The starting design is a 118-residue nanobody set against a largely helical face of an XRE-family transcriptional regulator from Alicyclobacillus. Every structure and binding change described here comes from a computational model that judges predicted interfaces, and none is measured.

The target, possibly a single domain of the protein: MMTKTLGQRLKERRLAMQLTVKQAAEMLNMTERGYRYLEADEKRPSIETAVKIEDHFGIPVREMVDDAEHSA

The starting nanobody: EVQLLESGGGEVQPGGSLRLSCAASGFTFSSAIMHWYRQAPGKQREWVSTINPRSRTPYAESVKGRFTISRDNAKNTLYLQMSSLRAEDTAVYYCARQPLGPNPNVVWGQGTLVTVKP

Predicted structure:
Amino acid sequence: MMTKTLGQRLKERRLAMQLTVKQAAEMLNMTERGYRYLEADEKRPSIETAVKIEDHFGIPVREMVDDAEHSA
Amino acid sequence: EVQLLESGGGEVQPGGSLRLSCAASGFTFSSAIMHWYRQAPGKQREWVSTINPRSRTPYAESVKGRFTISRDNAKNTLYLQMSSLRAEDTAVYYCARQPLGPNPNVVWGQGTLVTVKP
Repeated sequence: MMTKTLGQRLKERRLAMQLTVKQAAEMLNMTERGYRYLEADEKRPSIETAVKIEDHFGIPVREMVDDAEHSA
Repeated sequence: EVQLLESGGGEVQPGGSLRLSCAASGFTFSSAIMHWYRQAPGKQREWVSTINPRSRTPYAESVKGRFTISRDNAKNTLYLQMSSLRAEDTAVYYCARQPLGPNPNVVWGQGTLVTVKP
């Protein structure tokens, strides 16, 4: 059984909220390019960004740690 | 069981103000992530703003400086204070609740119509 990555969950949540990439980036106070890296699983969120993801997208920070190393 | 009921819509002149309300029940309101969306006739639904209990509230660029999202946890009510209204703000406004955890589904209210007349 495969578990959804943070990027997959972000995309799922963004689409459920009917947000564009631009709007999702605005919610997280980041650039569109930076947000696309998160959805592609090419970068890990900073601690500050992880808290914003929990607060605005409803993905708990604890689950981001279980997905992969959060400091890398 | 989760219920969201918007109210406060109506007709207003350009430059005017309105406050929308969203009465919520069926969940723990004080810790919820809440959104306002709007849908103009013939257009896609558009995100307006989000509020959570811990951080600054983001706004869509089109409404920054004119709209303020807020909540009253004692009344289980979400608000949208709209000022400097323009014709382009005419839409049905919806509140929505974002669930925490694995469930991605957003719960929507039925909407309240705001009409900005020339």

Numbering runs sequentially along each chain, without an antibody scheme. The binder's H35, Y37, Q98 and V106 gather around target M17, while its framework W47 rests against target L19 and M27. CDR2 and the binder's I33 cover target D55 and H56. CDR3 uses its backbone to hydrogen-bond with target R9, R13 and G58. This design is the first template, meaning the best design so far, from which each candidate is made and against which it is judged.

In the model, H35Q/T50R seems to diminish affinity. In the template, H35 of CDR1 lies against target M17, and T50 of CDR2 against target H56. The candidate cannot be placed reliably, so its contacts are unknown. Arginine may be too long for the threonine's space, though either mutation could be responsible. The template stays.

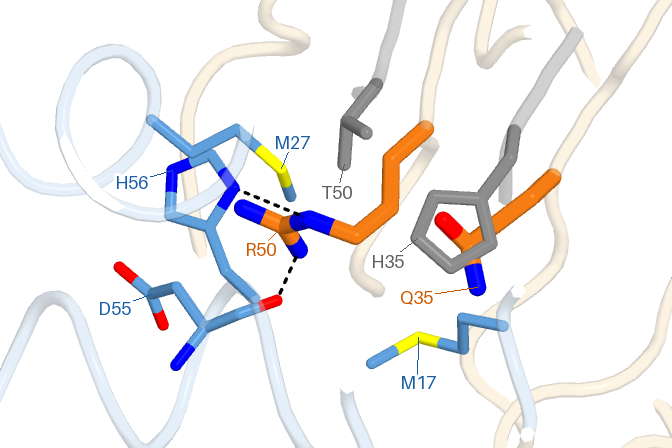
T50R and H35Q near target M17, M27, D55 and H56, with old side chains in gray, new ones in orange and target residues in blue. In every panel, a dashed line is a polar contact in that particular model; the text goes by what most predictions agree on, which may be fewer bonds.

For I33K/P104K, the prediction is a probable impairment of binding. The template's I33, in CDR1, touches target D55 and H56, and its P104, in CDR3, touches target E12. Lysines look like natural partners for these acidic neighbours, yet the model finds no dependable arrangement for the complex. Nearby opposite charges do not guarantee a salt bridge, and neither mutation is kept.

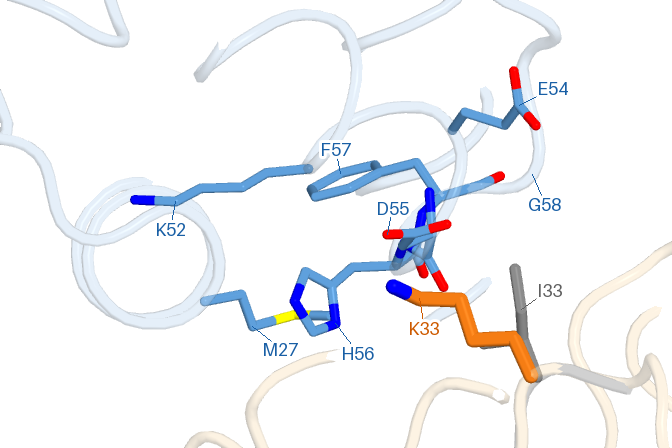
I33K, with the candidate laid onto the earlier pose, among target residues including E54, D55, H56 and F57.

P58A/P99Q may render the binder far more potent than the template, according to the calculation. In CDR2, A58 keeps the proline's contact with target H56 and also reaches target M27. In CDR3, Q99 makes the same backbone hydrogen bond to target R13 as P99. Replacing the prolines may let the loops settle more comfortably, even though the binder's I33 and N52 give up some contact with target D55. The pair, whose separate effects are unknown, enters the template.

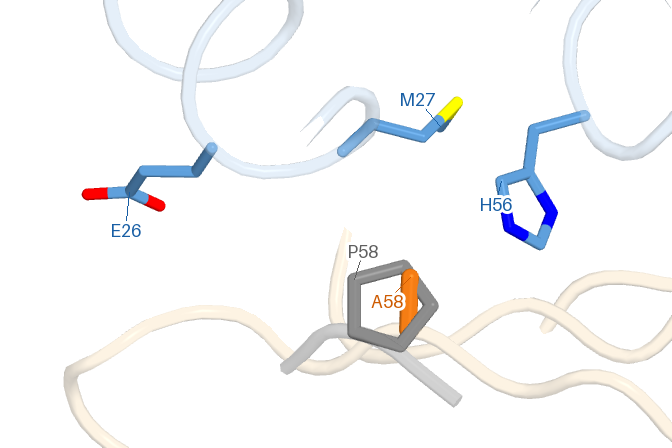
P58A beside target E26, M27 and H56.

The predicted consequence of I33R/R56Y/Q98H/G101D is greatly weakened binding. The binder's R33 gains hydrogen bonds to the backbone of target E54 and D55, and its D101 forms a salt bridge with target R13. However, Y56 in CDR2 loses the arginine's salt bridge to target D55, H98 in CDR3 loses the bond to the backbone of target F57, and CDR3 backbone bonds to target R13 and G58 disappear. The new polar contacts apparently cannot repay these losses, and the candidate is dropped.

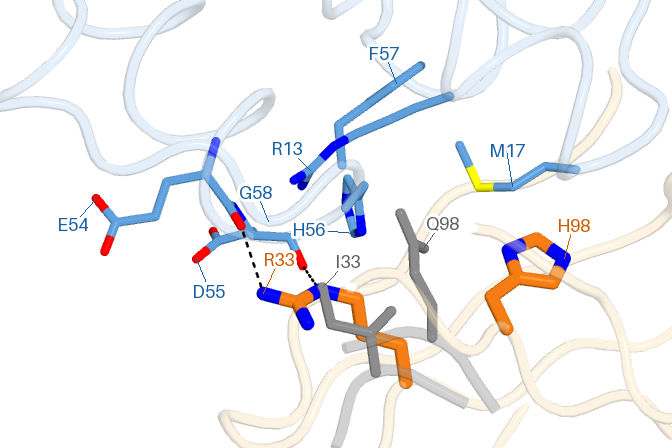
I33R and Q98H with target R13, M17 and the stretch from E54 to G58.

G101E seems to enhance the computed affinity. The glycine, in CDR3, bonds through its backbone to target R13 and G58, whereas the glutamate only grazes that arginine. Elsewhere, the backbone of binder E61 gains a bond to target E26 and binder P104 meets target R13, while other contacts lapse. A negative charge may suit the neighbourhood of target R9 and R13, but the contacts do not clearly explain the gain. E101 joins the template.

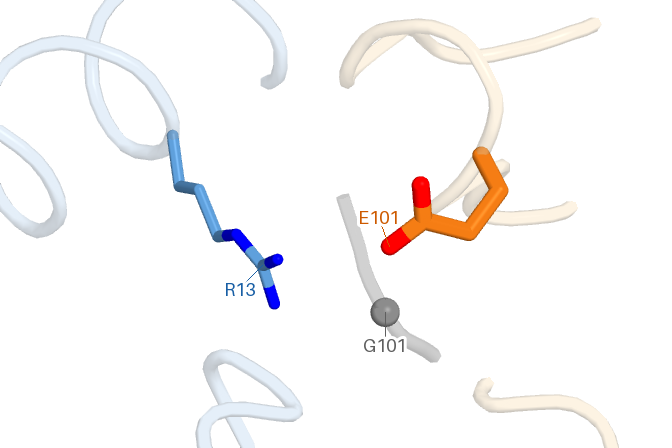
G101E near target R13, with the old binder laid onto the new pose.

P102L/N103S comes out of the model as a probable impairment. Neither CDR3 position holds a lasting contact with the target in the template or the candidate, so the contacts offer no explanation. An altered loop shape is one possibility. The template is unchanged.

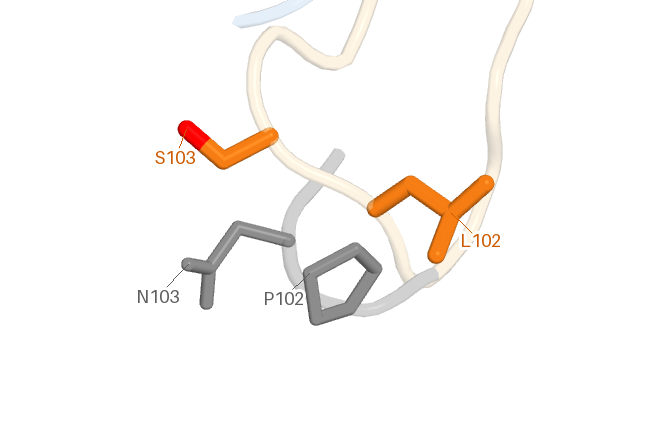
P102L and N103S, with the old binder laid onto the new pose and no target residue close enough to draw.

A58P/L100F is expected to make the binder far less potent than the template. In CDR3, L100 touches only target G58, while F100 spreads across target H56, F57 and G58. The restored P58 in CDR2 keeps the alanine's partners. Meanwhile, binder I33 parts from target H56, and binder N52 loses packing and a hydrogen bond with target D55. The bulky ring may displace its neighbours, or the proline may undo the earlier gain. Both are discarded.

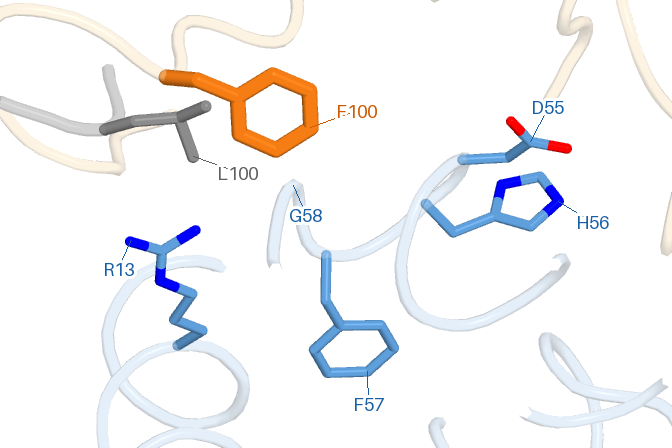
L100F with target R13, D55, H56, F57 and G58.

The modelled consequence of V106P is much weaker binding. Valine and proline both lie against target M17 from the end of CDR3, so the differences appear elsewhere. The binder's R56 and A58 lose their packing against target D55 and H56 respectively, and its E101 comes close to the like-charged target E63. Proline's constrained backbone may shift the fit at a cost that a regained bond from binder Q99 to target R13 cannot cover. The template keeps its valine.

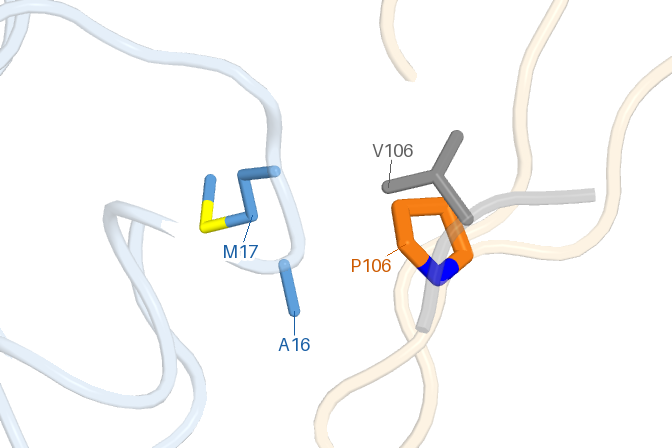
V106P beside target A16 and M17.

N52L/Q98L seems to diminish predicted affinity sharply. In the template, N52 of CDR2 hydrogen-bonds to both the side chain and backbone of target D55, and Q98 of CDR3 to the backbone of target F57. Leucine is of broadly similar size, but its side chain cannot make such bonds, which plausibly explains the loss. The candidate has no trustworthy docked structure and is set aside.

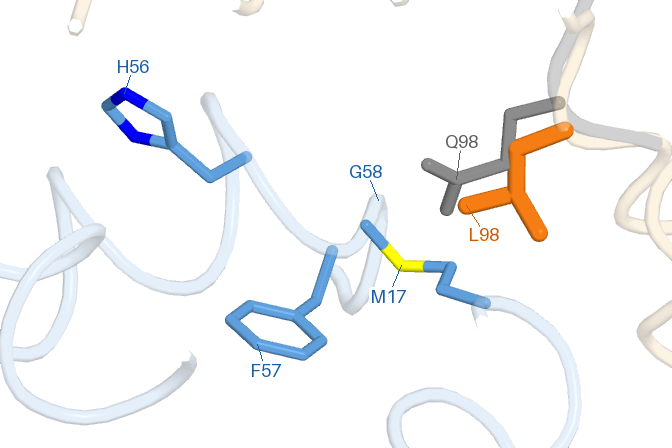
Q98L with target M17, H56, F57 and G58.

For P104Q, the computed verdict is a probable wash. The CDR3 proline rests against target E12 and R13, while the glutamine merely brushes target A16. In exchange, binder Q98 meets target R13, and the backbones of binder Q99 and L100 bond to it, although L100 leaves target G58. Gains and losses appear to cancel, and the template stands.

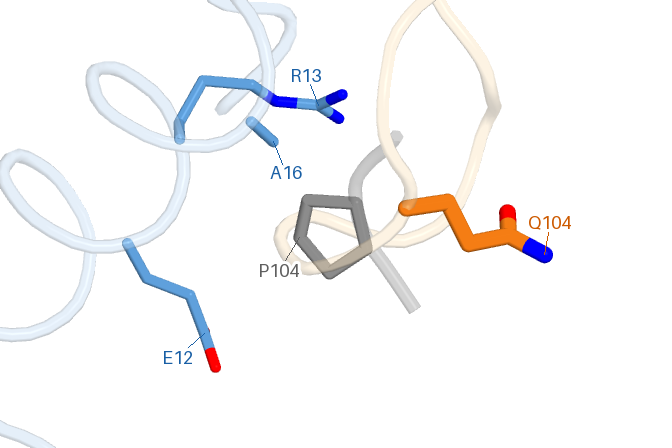
P104Q near target E12, R13 and A16.

L100P/V106P may, by the model's estimate, render the binder more potent than the template. Within CDR3, P100 gives up the leucine's contact with target G58 and only skims target R13, while P106 stays against target M17. Binder Q98 and Q99 now engage target R13, and binder E101 forms a salt bridge with target R9. Since V106P alone does much harm on this same template, L100P evidently changes its context, perhaps by turning the loop toward the target's arginines. Both prolines are carried forward.

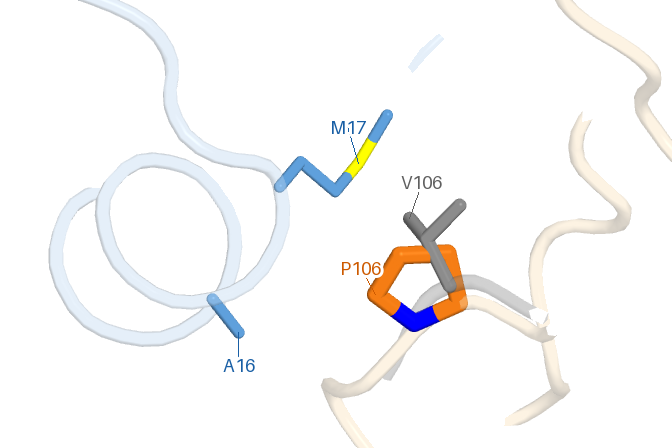
V106P next to target A16 and M17.

The expected consequence of T50D/P102L/N103S/P104V is strengthened binding. In CDR2, D50 keeps the threonine's contact with target H56 and adds a hydrogen bond, a natural pairing of carboxylate and imidazole. In CDR3, L102 lies against target R9, R13 and I59, where the proline had no stable partner; the long hydrocarbon stems of arginines can suit a leucine. Binder S103 loses the asparagine's backbone bond to target R13, V104 makes lighter contact than the proline, and E101 loses its salt bridge, while the P100 backbone gains a bond to target R13. P102L/N103S was unfavourable earlier, so its effect may depend on its surroundings. All four mutations enter the template, and none can take sole credit.

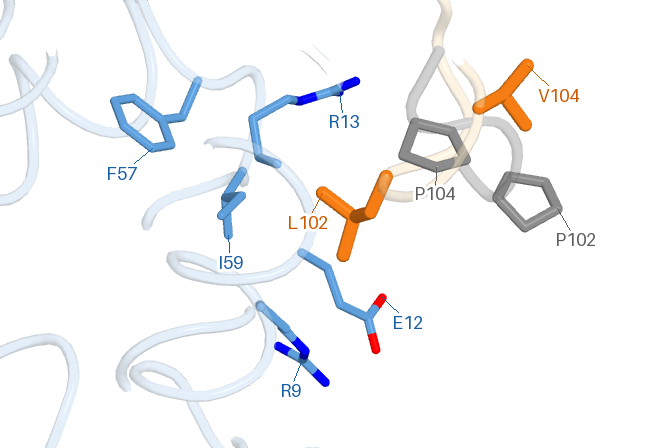
P102L and P104V with target R9, E12, R13, F57 and I59, the old binder being laid onto the new pose.

Q98W/L102D seems to lower the modelled affinity. In CDR3, W98 covers target R13, M17 and F57 but lacks the glutamine's hydrogen bonds to the backbone of target H56 and F57. D102 loses the leucine's contacts and finds no steady partner, despite the target arginines nearby. Either loss could account for the result, and the template is retained.

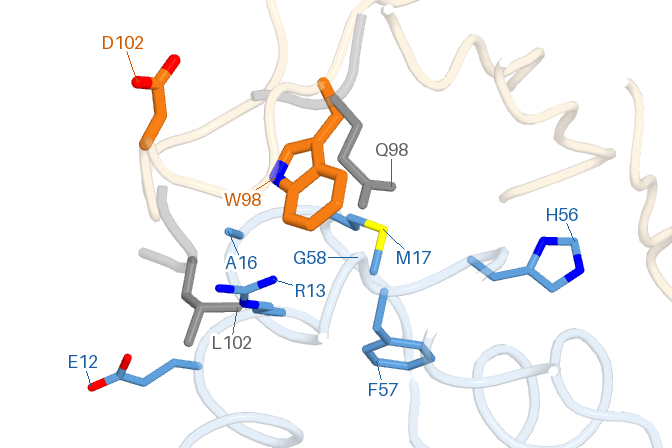
Q98W and L102D among target residues including R13, M17, H56 and F57.

Q98V is computed to be a probable impairment. The shorter CDR3 side chain still touches target M17, but it no longer reaches target R13 or bonds to the backbone of target H56 and F57. The binder's H35 and Y37 also lose their packing against target M17. This lone mutation suggests that glutamine's reach and polar tip help organise the surrounding interface, and Q98 stays.

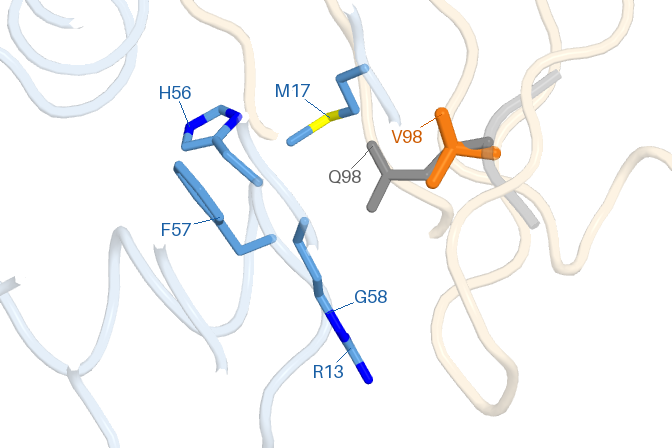
Q98V with target R13, M17, H56, F57 and G58.

Y59T is predicted to leave the binder about as potent as the template. The CDR2 tyrosine makes only glancing contact with target E26, and the threonine has no persistent contact, so there is apparently little to lose. The mutation is not adopted.

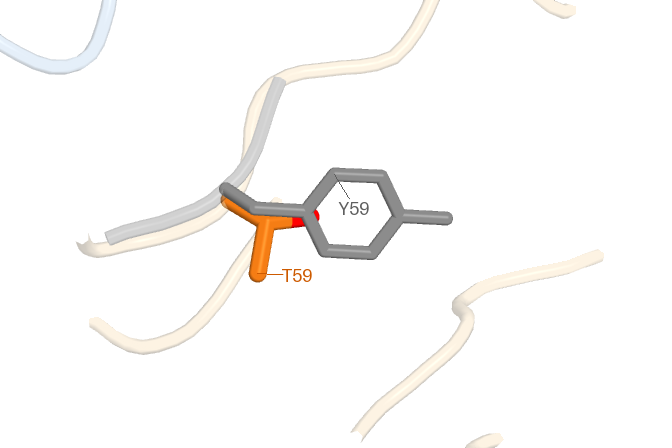
Y59T, with no target residue near enough to be drawn.

The computed consequence of Q98Y is weakened binding. From CDR3, tyrosine lies against target M17 and F57 and keeps a hydrogen bond to the latter's backbone, but it misses the backbone of target H56 and the contact with target R13. Binder Q99 and P100 also lose their backbone bonds to that arginine. The rigid ring seems able to do only part of the glutamine's job, and the template holds.

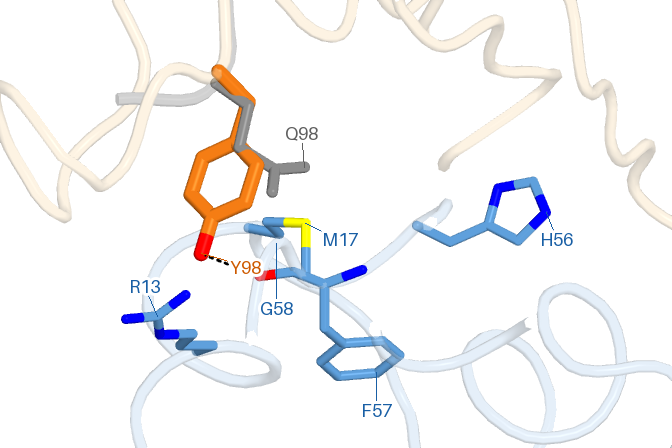
Q98Y with target R13, M17, H56, F57 and G58.

The best design overall carries T50D/P58A/P99Q/L100P/G101E/P102L/N103S/P104V/V106P. It is predicted to bind far better than the starting design, and its interface is modelled with confidence.

Its sequence: EVQLLESGGGEVQPGGSLRLSCAASGFTFSSAIMHWYRQAPGKQREWVSDINPRSRTAYAESVKGRFTISRDNAKNTLYLQMSSLRAEDTAVYYCARQQPELSVNPVWGQGTLVTVKP

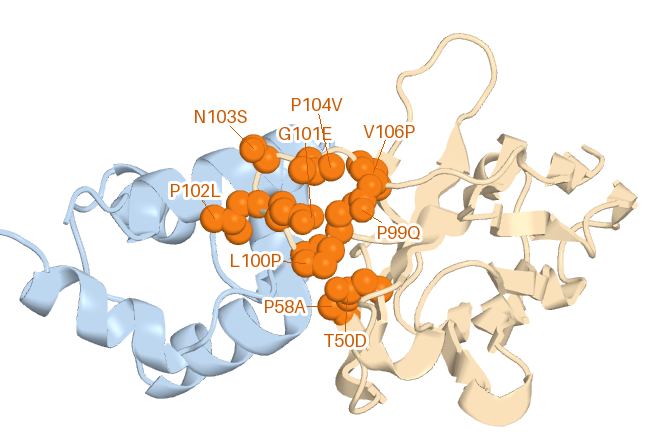
The whole final complex, with the target in pale blue, the binder in pale orange and side chains that differ from the start as orange spheres.

Against this target, the predictions favour a binder that covers the nonpolar patch of target M17, L19 and M27 with the rings of H35, Y37 and W47, joined by a small A58 and a compact P106. Around target D55 and H56, they favour short polar side chains, the binder's D50 and N52, flanked by its I33 and R56. Binder position 98 links these regions and does best as glutamine, which touches target R13 and M17 while bonding to the backbone of target H56 and F57. The rest of CDR3 does best presenting its backbone to target R13, with glutamate at 101 and, in the final loop, leucine at 102 against target R9, R13 and I59.

The predictions argue against aromatic or purely nonpolar replacements at binder position 98. Candidates with new positive charges at binder positions 33, 50 or 104, or a bulky ring at 100, also fare poorly, though those mutations are never tested alone. Prolines are best judged in context: the model favours the binder's P106 together with P100 and strongly disfavours it without that partner.